Interviewer: What is the target, and where does the antibody sit on it?

Designer: It is a lipoyl-binding domain-containing protein from Bacillota, possibly just one domain of it. The modelled site lies mostly on strands, where acidic and hydrophobic side chains mix. All structures and outcomes here are computed, not measured, so each effect on binding reflects how a predicted interface is judged.

Interviewer: The target sequence is: MIKYSENGLWIKQEDNRYTVGISPKGQDDIGDVSFVELFNQENLTIEDSFMSVEAAKAVTEFVSPLSGKVVAWHTELEDNPEMLNQVDTAVNWIYTLEEVDEAAFASLLDKDLPIVCEKKEGCEN

The starting antibody Fv is: VH: QITLKESGPTLVKPTQTLTLTCTVSGFSLTNSLVNWIRQPPGKALEWLGVIRAKGRTRYNAAFMSRLTITKDNSKNQVVLTMNNMDPVDTATYYCARSRIGQMSVVLDYWGQGTLVTVSS VL: DIQMTQSPSSLSASVGDRVTITCKASQDISDRVAWYQQKPGKAPKLLIYDASTRETGVPDRFSGSGYGTDFTFTISSLQPEDIATYFCQQAISFPLTFGQGTKLEIK

The two are predicted to dock like this:
Amino acid sequence: MIKYSENGLWIKQEDNRYTVGISPKGQDDIGDVSFVELFNQENLTIEDSFMSVEAAKAVTEFVSPLSGKVVAWHTELEDNPEMLNQVDTAVNWIYTLEEVDEAAFASLLDKDLPIVCEKKEGCEN
Amino acid sequence: QITLKESGPTLVKPTQTLTLTCTVSGFSLTNSLVNWIRQPPGKALEWLGVIRAKGRTRYNAAFMSRLTITKDNSKNQVVLTMNNMDPVDTATYYCARSRIGQMSVVLDYWGQGTLVTVSS
Amino acid sequence: DIQMTQSPSSLSASVGDRVTITCKASQDISDRVAWYQQKPGKAPKLLIYDASTRETGVPDRFSGSGYGTDFTFTISSLQPEDIATYFCQQAISFPLTFGQGTKLEIK
């Protein structure tokens, strides 16, 4: 089951594990990624910064949409930041949580936010 | 009260290495970013680089080959080292804290700056 | 690198005047511009970020606007203590880049 956050993340639930990655909206908002710093916390609370990104359209920190215990980090992102630009969720994932409140997950968005076209020519479809 | 203060030599000879120290107070280097910026006389400010809370650095490509930024969290110090100084490197050097907000980087507190002159 | 072109380079105005300073970015930076004040012999001070948001403690006479490439900073009624150099900064990406500054004087 996949949900979305307003700050451009997808969240995939598989049993008691919740994997978080960058959504198509999040990818469009920041553009081509050139630098990633993972904060490698053992636990996250909602609104904790977990990653800093330098990209073509932004320098930003991402905050967690969920609280929980971090059981995995995608540590290869720091050496291969362009993986965040891939469409495959097996590639663009960032971290996995356990001990997540199911009500908090249920309150996330059912659909990703729409991509706003920057220029008419660049959005032919 | 948040403060940053630059210290170090004000006169450096060509080819020598510049070392400047930024001493911070009122915030922790373990959760904040510190930048170095310079302003040559009569010219625009130039961003040199940043050291992040966890110690990773990013440098302006124009200076990357001769620039190093380090820190000591327990001493509240951030150190700029710039090799092979030239008279064109004469400038006022600033350290500044940055805040990375929602898609932006702002310099919310600055030191007063220190003038470094590079001449024979 | 994103270039910021600021104008004018200097400006003289009377107390009570409306003062306007502009910056133009070499590419679209959305609303990601900050404005700073630097009084003689003092550290720069953040006034405006995200084009139009005042930093805490900044007087209401300071404002900003713009989106894309064209940005404006305004002092609605100039005060004697506003004598300073003002400069813009694009805040969207590294390397951070700055306008050359506008020196504001009282006439």

How do we refer to residues?

Designer: H: and L: mark the antibody's heavy and light chains, and target residues have no prefix. Numbering runs sequentially along each chain. Each step is compared with the best design so far.

Interviewer: What happens with H:K54F, in CDR-H2?

Designer: The calculation disfavors it. The lysine lies against E37 and F39 and hydrogen-bonds to the L38 backbone, while the variant has no reliable pose. Phenylalanine offers neither that hydrogen bond nor a positive charge near E37, which may be the cost.

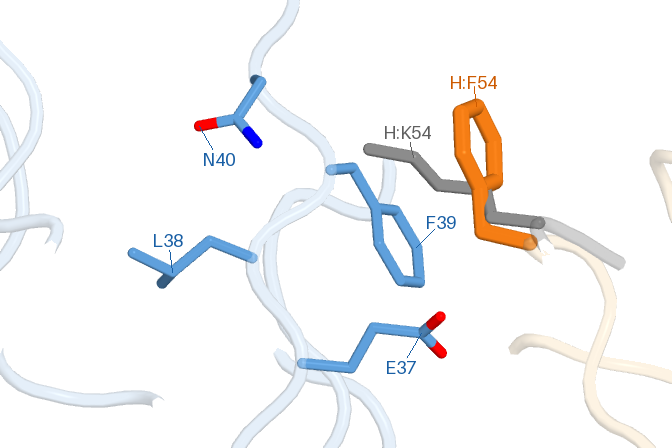
H:K54F is overlaid on the earlier pose near E37, L38 and F39, with the old side chain gray, the new one orange and target residues blue. Here and below, any dashes link polar atoms that lie close in one sampled model; only those that persist from model to model count as bonds in the text.

Interviewer: And H:S104A, in CDR-H3?

Designer: It is disfavored, and the antibody's placement becomes uncertain. The serine makes a backbone-to-backbone hydrogen bond with V59. Alanine could make that too, so the contact doesn't explain the result.

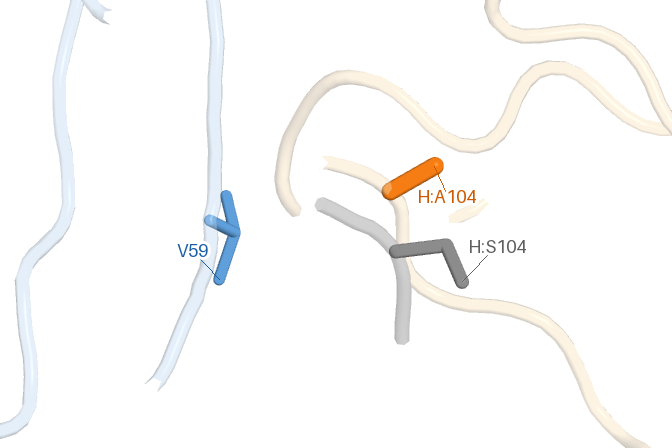
H:S104A is shown beside target V59.

Interviewer: What about H:I100N, in the same loop?

Designer: That replacement is disfavored. Isoleucine rests along V59, T60 and E61, and asparagine yields no dependable pose. A polar amide probably substitutes poorly for that hydrophobic packing.

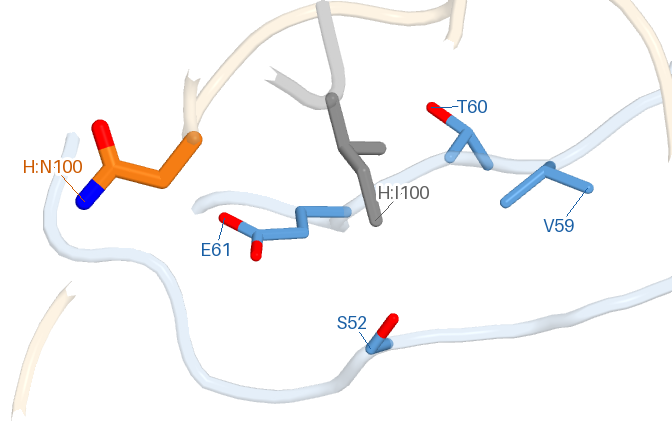
H:I100N is overlaid on the earlier pose near target V59, T60 and E61.

Interviewer: How does H:R56D fare, in CDR-H2?

Designer: The calculation goes against it. Arginine contacts F35 and hydrogen-bonds to the V36 backbone, but the variant cannot be placed with confidence. Aspartate is shorter, cannot donate that bond, and may be repelled by nearby acids.

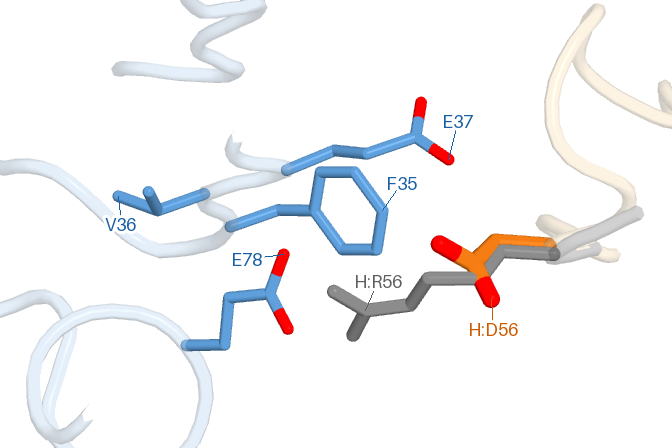
H:R56D is overlaid on the earlier pose near target F35, V36, E37 and E78.

Interviewer: What does H:S104V do?

Designer: It is strongly disfavored. With no trustworthy pose, the backbone bond to V59 is in doubt. Since alanine also loses, serine's hydroxyl may help shape the loop, and valine's branching may add strain.

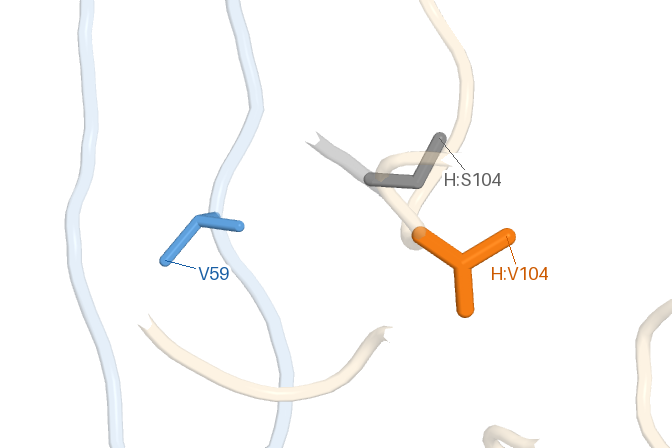
H:S104V is shown beside target V59.

Interviewer: And L:F94R, in CDR-L3?

Designer: The calculation heavily disfavors it. The phenylalanine ring sits against E54 and V59, and arginine leaves the pose unresolved. Covering hydrophobic V59 seems to matter more here than offering E54 a positive charge.

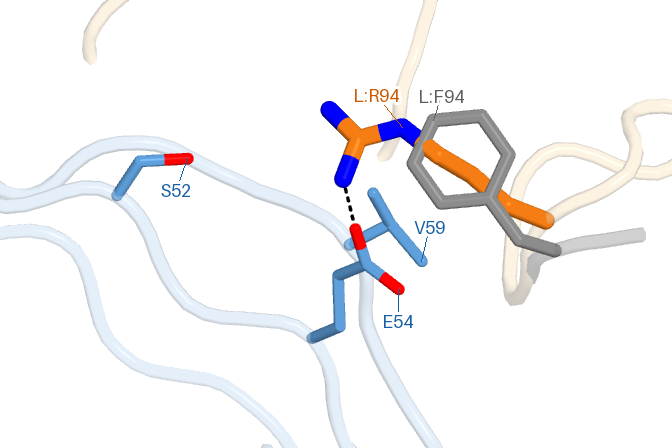
L:F94R is shown with target S52, E54 and V59.

Interviewer: What about H:R58G + L:I92V, in CDR-H2 and CDR-L3?

Designer: The pair is strongly disfavored, so the start remains the best design so far. H:R58 forms a salt bridge with E54, while L:I92 touches K57 and bonds backbone to backbone with V59. The variant has no reliable pose. Glycine removes the charge and valine trims the side chain, but their effects can't be separated.

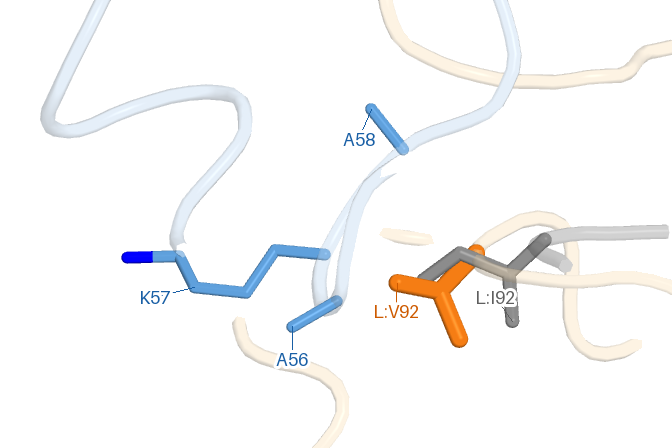
L:I92V is shown with target A56, K57 and A58.

Interviewer: How about H:R52W + H:R56H, both in CDR-H2?

Designer: The calculation strongly favors this pair, and both are carried forward. H:R52 contacts F35, forms salt bridges with E37 and E54, and hydrogen-bonds to S52. Tryptophan gives up those polar bonds but spreads across F35, E37, S52, E54 and V59. Histidine at H:56 keeps the F35 contact without the bond to V36.

Elsewhere, the backbones of H:A53 and H:K54 gain hydrogen bonds to E37, and H:G101 gains one to the E61 backbone. The broad ring may seat the loops better on the strands, though neither replacement can take the credit alone.

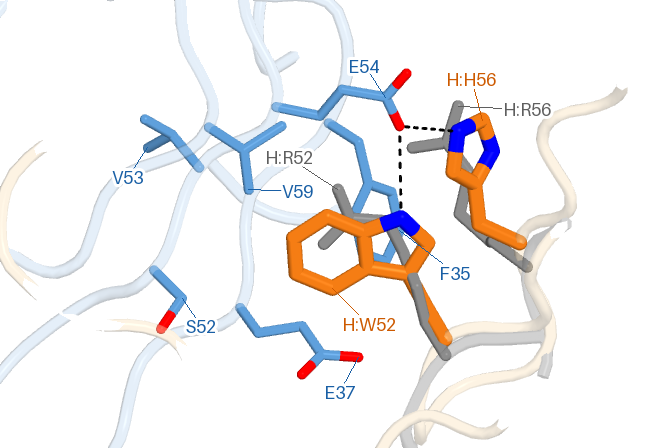
H:R52W + H:R56H is shown near target F35, E37, S52, E54 and V59, with the old binder overlaid on the new pose.

Interviewer: What follows from H:M103Q, in CDR-H3?

Designer: It is disfavored. Methionine leans on A58, and its backbone hydrogen-bonds to T60. Glutamine only grazes T60, and neighboring H:S104 loses its backbone bond to V59. The nonpolar side chain may help hold this loop against the strand.

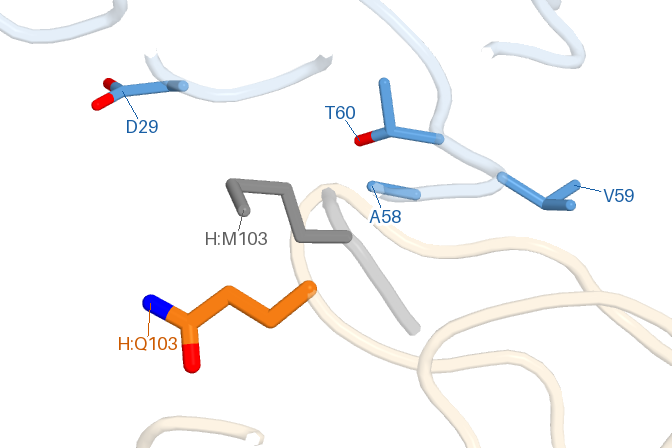
H:M103Q is shown with target D29, A58, V59 and T60.

Interviewer: And L:S93V, in CDR-L3?

Designer: This one is favored and joins the best design so far. Serine only brushes K57, A58 and V59, whereas valine settles against K57 and A58. Its methyl groups plausibly suit the alanine and the hydrocarbon part of the lysine.

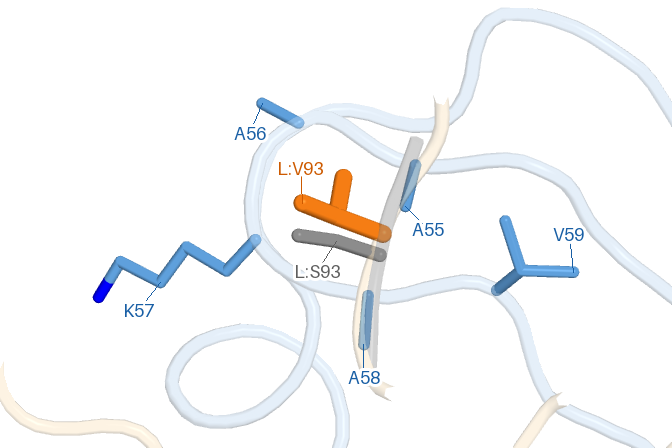
L:S93V is shown with target K57, A58 and V59.

Interviewer: What does H:V105L do, in CDR-H3?

Designer: The calculation disfavors it by a wide margin. Both side chains contact V59, but with leucine, H:G101 loses its backbone bond to E61 and H:M103 loses its packing against D29 and A58. The larger side chain probably displaces the rest of the loop.

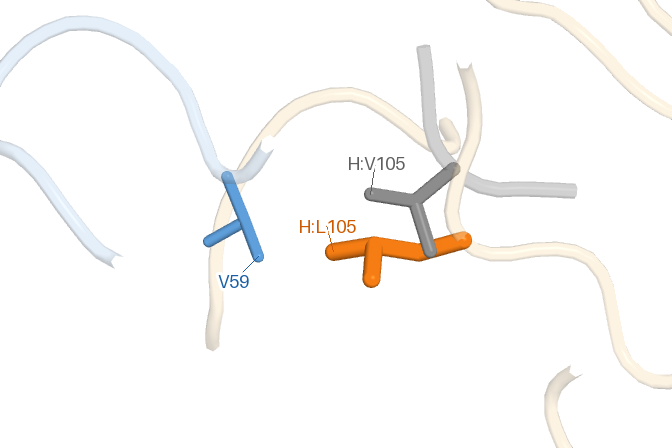
H:V105L is shown beside target V59.

Interviewer: How does H:Q102P fare, in that loop?

Designer: It comes out disfavored. Glutamine has only glancing contact with N7, T60, E61 and V63, and proline with T60 and E61. Such light contacts explain little, though proline may restrict the backbone between H:G101 and H:M103, which both bond to T60.

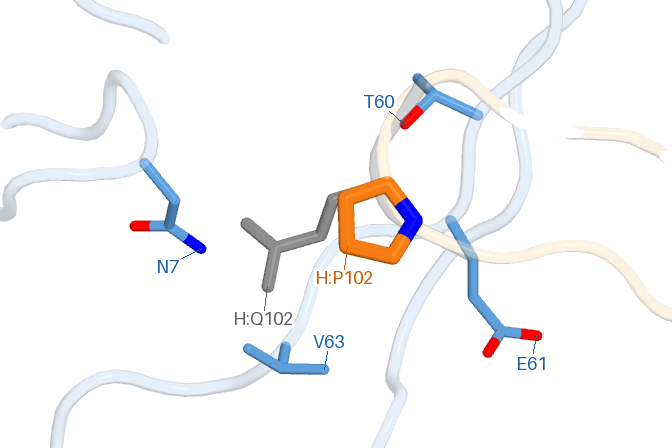
H:Q102P is shown with target N7, T60, E61 and V63.

Interviewer: What about H:W52I, in CDR-H2?

Designer: It is strongly disfavored. Tryptophan covers the patch from F35 and E37 to V59, and isoleucine gives no dependable pose. Hydrophobicity alone appears insufficient, and the ring's size and flatness probably matter.

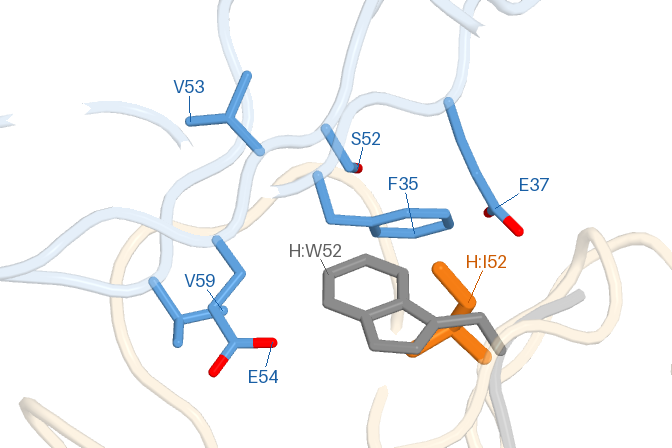
H:W52I is overlaid on the earlier pose near target F35, E37, S52, E54 and V59.

Interviewer: And H:A53R, next to it?

Designer: The calculation favors it, and it is kept. Alanine offers just a backbone hydrogen bond to E37. Arginine retains that, lies against E37 and F39, forms salt bridges with E37 and E61, and hydrogen-bonds to S52. H:W52 loses its E54 contact, but pairing with those acids apparently outweighs the loss.

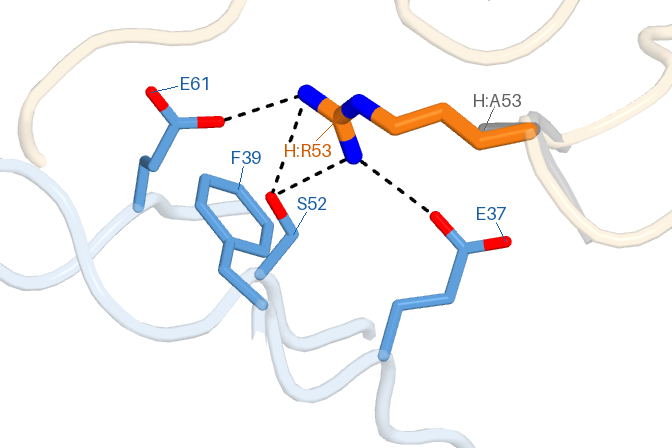
H:A53R is shown with target E37, F39, S52 and E61.

Interviewer: Which design ranks best overall?

Designer: The one carrying H:R52W + H:A53R + H:R56H + L:S93V. The calculation strongly favors it over the start, and its interface is predicted with confidence. Its sequence is: VH: QITLKESGPTLVKPTQTLTLTCTVSGFSLTNSLVNWIRQPPGKALEWLGVIWRKGHTRYNAAFMSRLTITKDNSKNQVVLTMNNMDPVDTATYYCARSRIGQMSVVLDYWGQGTLVTVSS VL: DIQMTQSPSSLSASVGDRVTITCKASQDISDRVAWYQQKPGKAPKLLIYDASTRETGVPDRFSGSGYGTDFTFTISSLQPEDIATYFCQQAIVFPLTFGQGTKLEIK

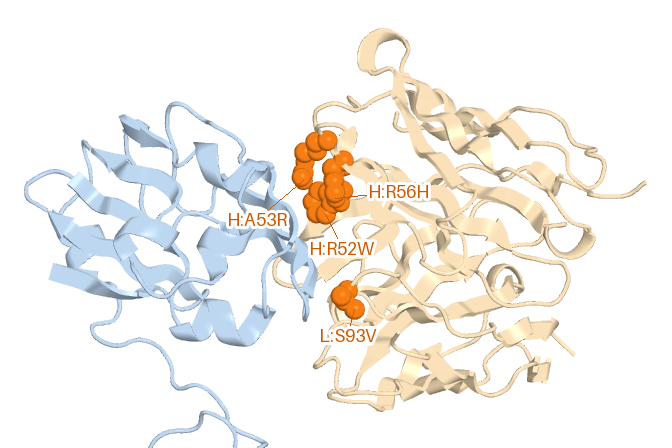
The whole final complex is shown with the target pale blue, the binder pale orange and side chains that differ from the start as orange spheres.

Interviewer: So what does this target want from a binder?

Designer: The predictions favor a broad aromatic ring at H:52, over F35 and V59, with positive charges around it: H:R53 toward E37 and E61, H:K54 toward E78, and H:R58 toward E54. Histidine fits at H:56 against F35, though neither its contribution nor that of H:R58 is isolated.

Along K57 to E61, they favor backbone hydrogen bonds from CDR-H3 and L:I92, supported by nonpolar side chains at H:I100, H:M103, H:V105, L:V93 and L:F94, with serine kept at H:104.

They disfavor making H:100, H:103 or L:94 polar, putting an acid at H:56, or trading H:K54 for phenylalanine. They also weigh against shrinking H:52 to isoleucine, enlarging H:105 to leucine, or placing proline at H:102.